Interviewer: The target is a secreted Pseudomonadota protein, or possibly one domain of it, whose gene is involved in the response to chromate.

Target sequence: MKRILTAVCAGIAITSSATAATAQDVFRHLKASEIKRTISGKVITDGPHWADKFASDGTVESIMQGQVQKGRWSVRGSNLCLAYPSAKAEECFEVWRYGQMIEYRRDGVLLAQGKLVIQ

Starting design, an 88-residue minibinder: MEELISKLEKIVEALKGEDGPLITFKMIRWGLERMIAAAEGDLREEAEKVYKDHEEHGNNPKELKKIKKKFIPVAEEFIRIAKEELAQ

Predicted complex (target, then binder):
């Protein structure tokens, strides 16, 4: 049997009725200078599965289940851009923040969610 | 739930395009964790199978493409069921 649990009820039962009035995005869209200050010398990670380590010299190490790829990061406009030698194209996205939580987003699409930690 | 459905719909649509393996890995991981937290029964079991595959093989780009092909139908089924429950 396929069905959806009470996390739906907690969110939907209350939020659907009140969401028209109260649901809002708690994340703030970071500007270019804020992105640089926030991530330089830091790590963004989901904990056990992936991490992006941002060095102040513009290098980034992207770790996926222990596999490491090294590339470059830059901030262009209000986007964080990642380039690695193995990728066909540079990937750029918005950085959104709520406390120590970070989201990468593009055109309203959640690309990744992680926590900001110090190396 | 409406927020989760909306986010999953956008993730599924984005995954049908071409992002690199690092972004694809992250999107699928987030989607799986949220669906597993919300689903039960056979739907949860289907999501958990993809979750184990992603956990074990998701860092291999060829395997990640296969995992994406498994993820999309599971996410679409989750969305369908969630919308049906909201419409009741």
């Amino acid at each position: 049997m396929k069905r959806i649990l009470t996390a739906v009820c907690a969110g939907i039962a209350i939020t659907s009725s009140a969401t028209a009035a109260t649901a809002q995005d708690v994340f703030r869209h970071l500007k270019a200078s804020e992105i640089k200050r926030t991530i330089s010398g830091k790590v963004i990670t989901d904990g056990p599965h992936w991490a992006d380590k941002f060095a102040s010299d513009g290098t980034v190490e992207s770790i996926m289940q222990g596999q490491v790829q090294k590339g470059r990061w830059s901030v262009r406009g209000s986007n964080l851009c990642l380039a690695y030698p193995s990728a066909k194209a540079e990937e750029c996205f918005e950085v959104w923040r709520y406390g120590q939580m970070i989201e990468y987003r593009r055109d309203g699409v959640l690309l990744a969610q992680g926590k900001l930690v110090i190396q | 739930m409406e927020e989760l459905i909306s986010k999953l719909e956008k993730i599924v649509e984005a995954l049908k395009g071409e992002d690199g393996p690092l972004i694809t890995f992250k999107m699928i991981r987030w989607g799986l964790e949220r669906m597993i937290a919300a689903a039960e029964g056979d739907l949860r079991e289907e999501a958990e199978k993809v979750y184990k595959d992603h956990e074990e093989h998701g860092n291999n780009p060829k395997e990640l493409k296969k995992i994406k092909k498994k993820f999309i139908p599971v996410a679409e089924e989750f969305i369908r069921i969630a919308k049906e429950e909201l419409a009741q």

How does the design sit?

Designer: Its second helix lies against the target's strands, presenting Leu22, Ile23, Phe25, Lys26, Met27 and Trp30. The end of that helix, the following loop and helices 3 and 4 hold the target's N-terminal segment. All structures and binding outcomes here are computed predictions, not measurements.

Interviewer: How should valine in place of Phe25 rank against the incumbent, our best design so far?

Designer: Far below it, by prediction. The binder's phenylalanine rests against target His49, Trp50, Met64 and Gln65. With valine, no reliable pose emerges. Its short, branched side chain probably cannot span that patch.

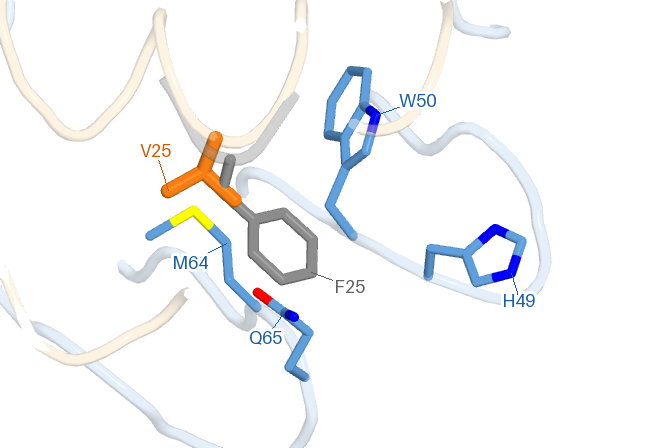
Valine (orange) in place of Phe25 (gray), with target His49, Trp50, Met64 and Gln65 in blue. Only one of the repeated predictions is pictured each time, with dashes for its possible hydrogen bonds; only those that persist from model to model count as bonds in the text.

Interviewer: Where does a variant with methionine in place of Phe25 and aspartate in place of Asn59 land?

Designer: Far below the incumbent in predicted binding, with its placement uncertain. Asn59, in a binder loop, originally touches target Met64, Gln65 and Gln67 and hydrogen-bonds to the Gln65 backbone. Aspartate cannot donate such a bond, but either change could be responsible.

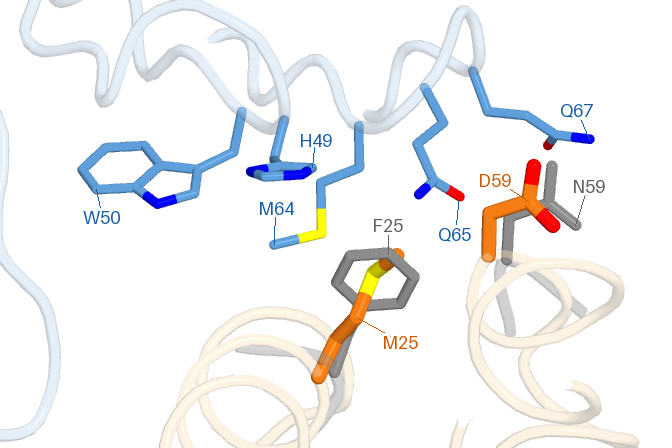
Methionine in place of Phe25 and aspartate in place of Asn59, with target Trp50, Met64, Gln65 and Gln67.

Interviewer: Does methionine in place of Phe25, with phenylalanine in place of Ala39, compromise binding?

Designer: Yes, severely, the predictions say. Methionine keeps target Met64 and Gln65 but loses His49 and Trp50, and the binder shifts. Ala39 grazes target Arg3 and Ile4, while its replacement finds no lasting partner. The missing ring at 25 is a plausible cause, though not isolated here.

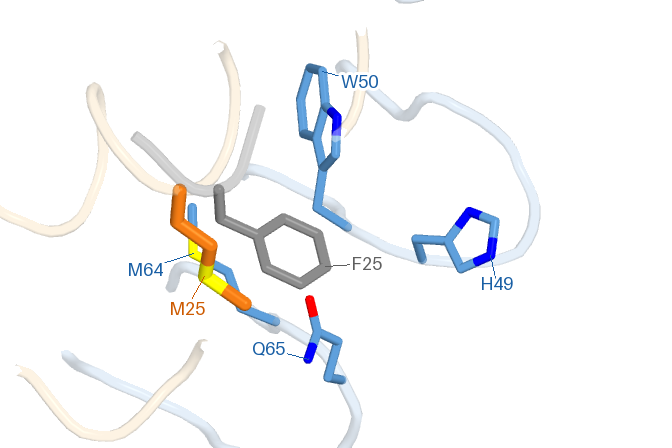
Methionine in place of Phe25, with target His49, Trp50, Met64 and Gln65.

Interviewer: How does leucine in place of Ala82 rank?

Designer: Below the incumbent, as modelled. In helix 4, leucine presses against target Ile4, which alanine only brushes. Elsewhere, binder Met27 loses its backbone hydrogen bond to target Leu111, and binder Trp30 leaves target Gln113. Added local packing need not improve the whole.

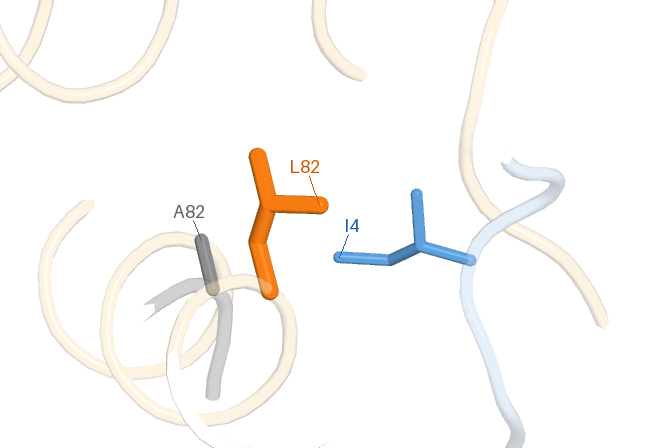
Leucine in place of Ala82, with target Ile4.

Interviewer: Where does phenylalanine in place of Lys26 land?

Designer: Far lower in the predictions, without a dependable pose. The lysine lies against target Trp50, Tyr104 and Ala112 and forms a salt bridge with Asp52. A rigid, neutral ring cannot supply that charge.

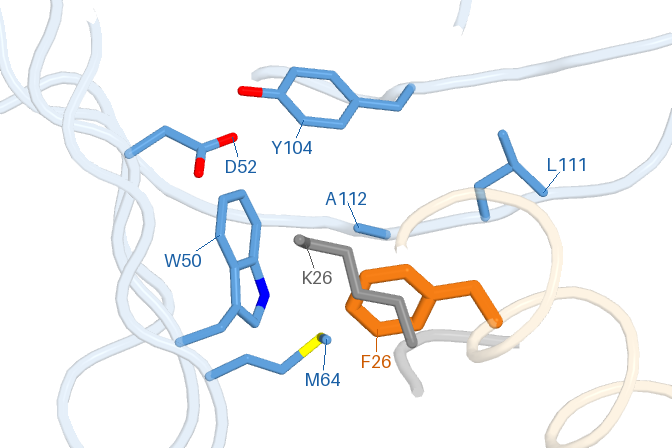
Phenylalanine in place of Lys26, with target Trp50, Asp52 and Tyr104.

Interviewer: Does methionine in place of Lys26 compromise binding?

Designer: Yes, the predicted loss is large, and again the binder has no settled placement. Methionine resembles lysine's flexible stem but lacks its charged tip, which suggests that pairing with target Asp52 matters.

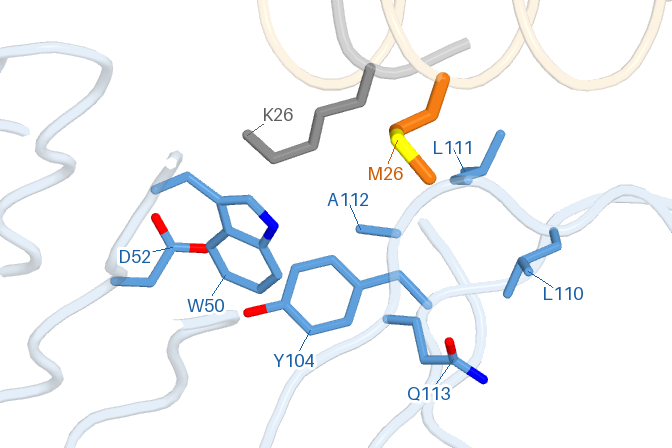
Methionine in place of Lys26, with target Trp50, Asp52 and Tyr104.

Interviewer: How should glutamine in place of Phe25, with lysine in place of Leu43, rank?

Designer: Far below the incumbent, with no trustworthy complex predicted. Glutamine brings a polar group to the ring's patch, and lysine puts positive charge where leucine touches target Lys2. Either could hurt.

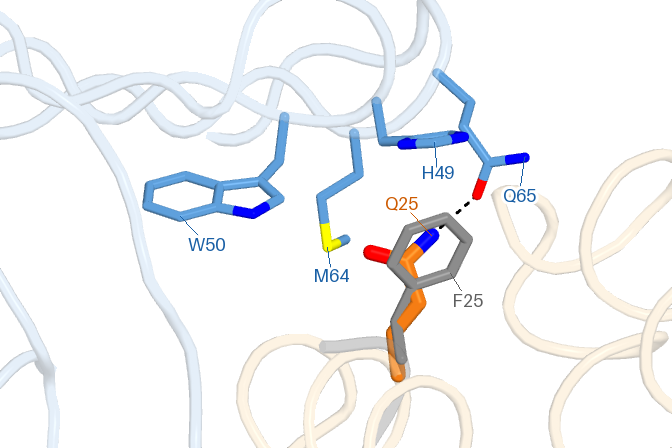
Glutamine in place of Phe25, with target His49, Trp50, Met64 and Gln65.

Interviewer: Where does valine in place of Lys10 land?

Designer: Far below, as computed. Both residues touch target Val109 from helix 1, so that contact doesn't explain it. Other contacts rearrange: some appear, but binder Met27 and Asp42 lose backbone pairing with target Leu111 and Met1. Valine's poor fit to helices may contribute.

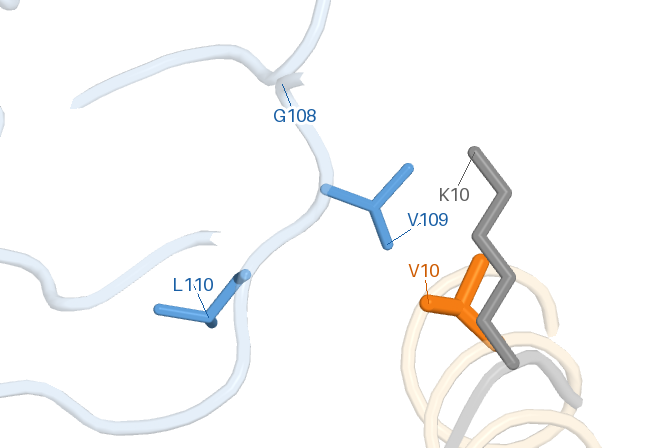
Valine in place of Lys10, with target Gly108, Val109 and Leu110.

Interviewer: Does aspartate in place of Glu40, with leucine in place of Ala82, compromise binding?

Designer: Yes, it is predicted to. The shorter loop residue keeps its backbone bond to target Arg3 and its contact with Leu5, but no longer nestles against Arg3. Leucine again reaches target Ile4. Since that change is unfavorable alone, aspartate's share is unclear.

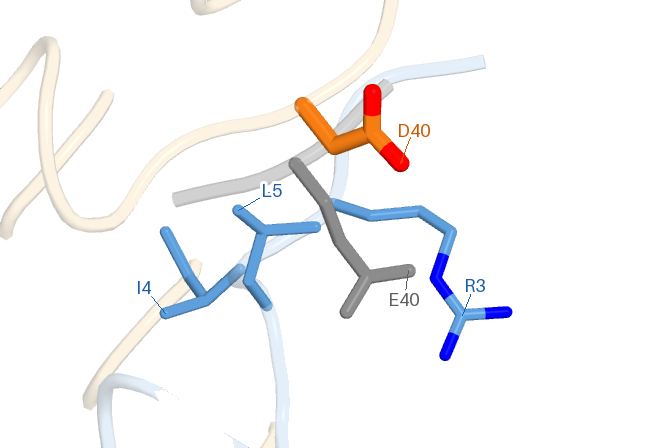
Aspartate in place of Glu40, with target Arg3, Ile4 and Leu5.

Interviewer: How does lysine in place of Tyr51 rank?

Designer: Above the incumbent in predicted binding, so it is carried forward. The tyrosine, in helix 3, skims target His49, and lysine makes no persistent contact. Binder Ile23 gains target Tyr104, yet Met27 and Trp30 lose the same contacts as with leucine at 82. The contacts don't readily explain this gain.

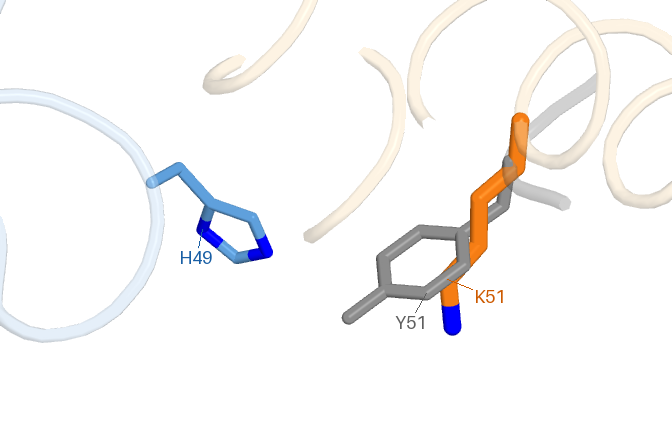
Lysine in place of Tyr51, with target His49.

Interviewer: Where does methionine in place of Arg29 land against this new incumbent?

Designer: Above it, by prediction, and the change stays. Both side chains lean on target His49 from helix 2, and a neutral one may suit that ring better. Binder Glu55 gains a hydrogen bond to the histidine and Met27 recovers its backbone bond, although some other contacts go.

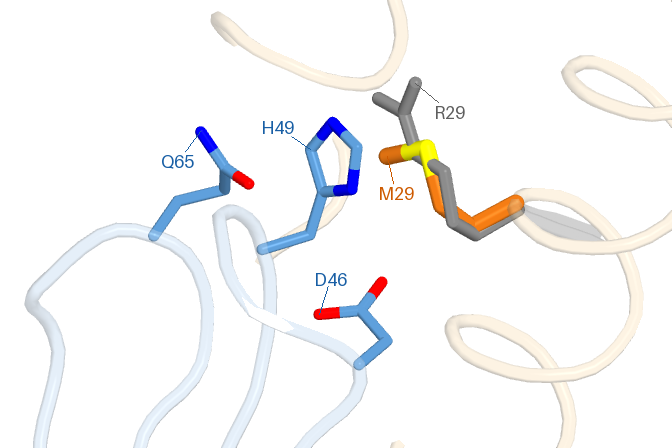
Methionine in place of Arg29, with target Asp46, His49 and Gln65.

Interviewer: Does methionine in place of Asp19, with glutamate in place of Ala37, compromise binding?

Designer: No, it's a predicted improvement, and both are kept. The loop aspartate forms a salt bridge with target Arg106 but sits near the like-charged Glu91; methionine hardly touches either. Relieving repulsion may outweigh losing the bridge. Neither residue at 37 holds a target contact, but the credit cannot be divided.

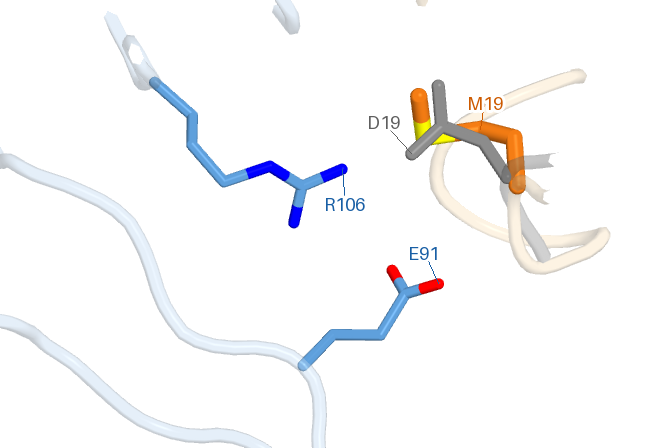
Methionine in place of Asp19, with target Glu91 and Arg106.

Interviewer: How should asparagine in place of Glu85 rank?

Designer: About level as modelled, so the incumbent stays. Glutamate touches target Ile4 and hydrogen-bonds to its backbone, whereas asparagine scarcely reaches it. Those contacts at the end of helix 4 appear dispensable.

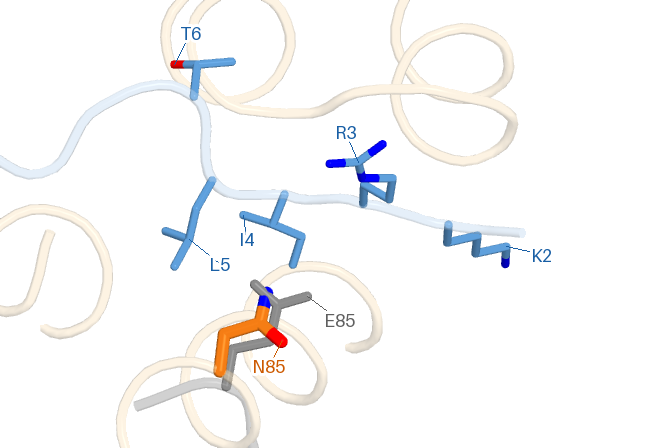
Asparagine in place of Glu85, with target Arg3, Ile4 and Leu5.

Interviewer: Where does leucine in place of Phe78, with glutamate in place of Ile81, land?

Designer: On par in the predictions, so neither is adopted. Both positions still touch target Ile4. Position 81 trades target Lys2 for a salt bridge to Arg3, which also pairs with binder Asp42 and Glu77. Such bridges may add little on a flexible terminus.

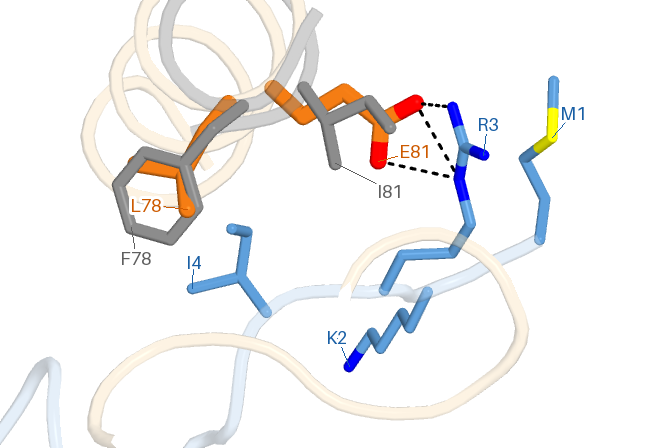
Leucine in place of Phe78 and glutamate in place of Ile81, with target Lys2, Arg3 and Ile4.

Interviewer: Does glutamine in place of Glu40 compromise binding?

Designer: No, it is expected to roughly match the incumbent, which remains. Glutamine keeps the backbone bond to target Arg3 and the contact with Leu5, and adds packing against Arg3. The negative charge seems unnecessary.

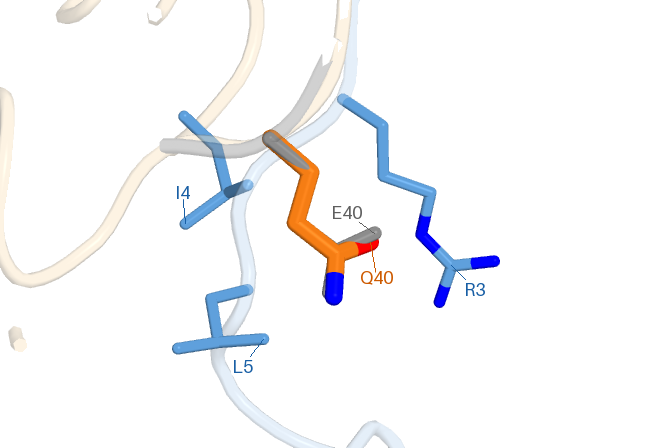
Glutamine in place of Glu40, with target Arg3, Ile4 and Leu5.

Interviewer: How does leucine in place of Phe25 rank?

Designer: Below the incumbent, as computed. Leucine keeps target Met64 but gives up His49, Trp50 and Gln65. Hydrophobicity alone seems insufficient; the patch probably needs a broad aromatic face.

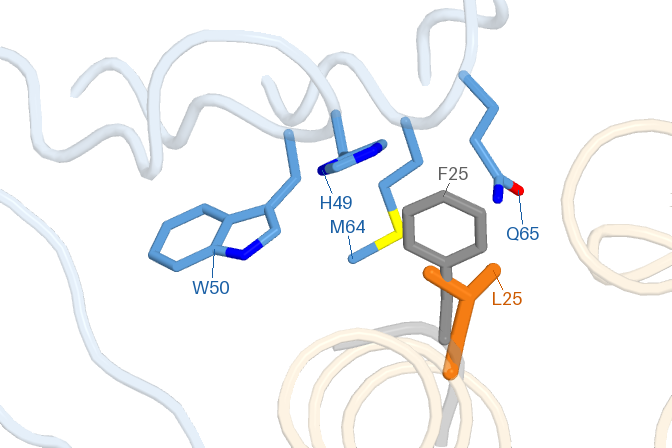
Leucine in place of Phe25, with target His49, Trp50, Met64 and Gln65.

Interviewer: Where does methionine in place of Leu22, with alanine in place of Glu63, land?

Designer: On par by prediction, leaving the incumbent in place. Methionine retains leucine's partners, target Met64 and Tyr84, and also reaches Gln69. Binder position 63 has no steady partner either way.

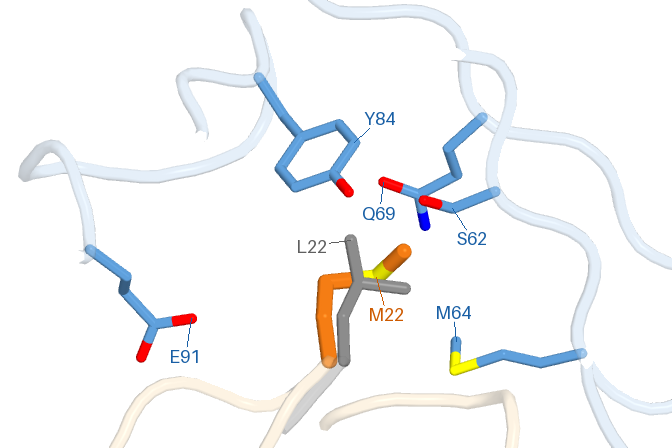
Methionine in place of Leu22, with target Met64, Gln69 and Tyr84.

Interviewer: Does methionine in place of both Ile11 and Leu22 compromise binding?

Designer: No, predicted binding is about the same, and neither is kept. Binder Met22 adds target Ser62 and Gln69. Position 11 goes from brushing target Val109 and Leu110 to resting on Leu110, while binder Lys10 loses Val109. The extra reach brings no evident benefit.

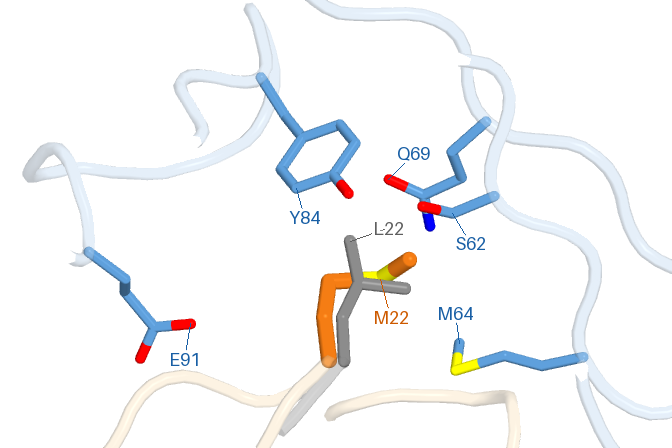
Methionine in place of Leu22, with target Ser62, Met64, Gln69 and Tyr84.

Interviewer: Which design is best overall?

Designer: The one with methionine in place of Asp19 and Arg29, glutamate in place of Ala37 and lysine in place of Tyr51. It is predicted to bind far better than the start, with a confidently modelled interface.

Final sequence: MEELISKLEKIVEALKGEMGPLITFKMIMWGLERMIEAAEGDLREEAEKVKKDHEEHGNNPKELKKIKKKFIPVAEEFIRIAKEELAQ

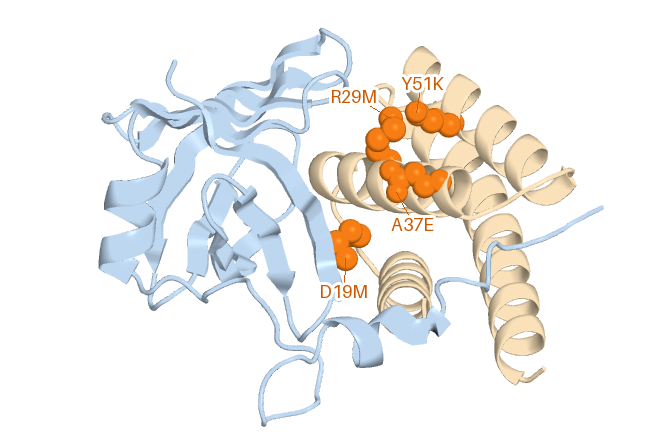
The final complex, with the target pale blue, the binder pale orange and the changed side chains as orange spheres.

Interviewer: What does this target want from a binder?

Designer: The predictions favor a helix with phenylalanine at 25, against target His49, Trp50, Met64 and Gln65, and lysine at 26, paired with target Asp52. Hydrophobic binder residues at 22, 23, 27 and 30 surround these, with leucine or methionine acceptable at 22. They also favor methionine at 29, lysine at 10 and 51 and, tentatively, a neutral residue at 19, tested only alongside glutamate at 37.

Along the target's N-terminal segment, the modelled binder uses backbone hydrogen bonds from 38, 40 and 42, acidic side chains near target Lys2 and packing around Ile4; added salt bridges there show no benefit. The predictions argue against removing the ring at 25 or the charge at 26, and against valine at 10 or leucine at 82.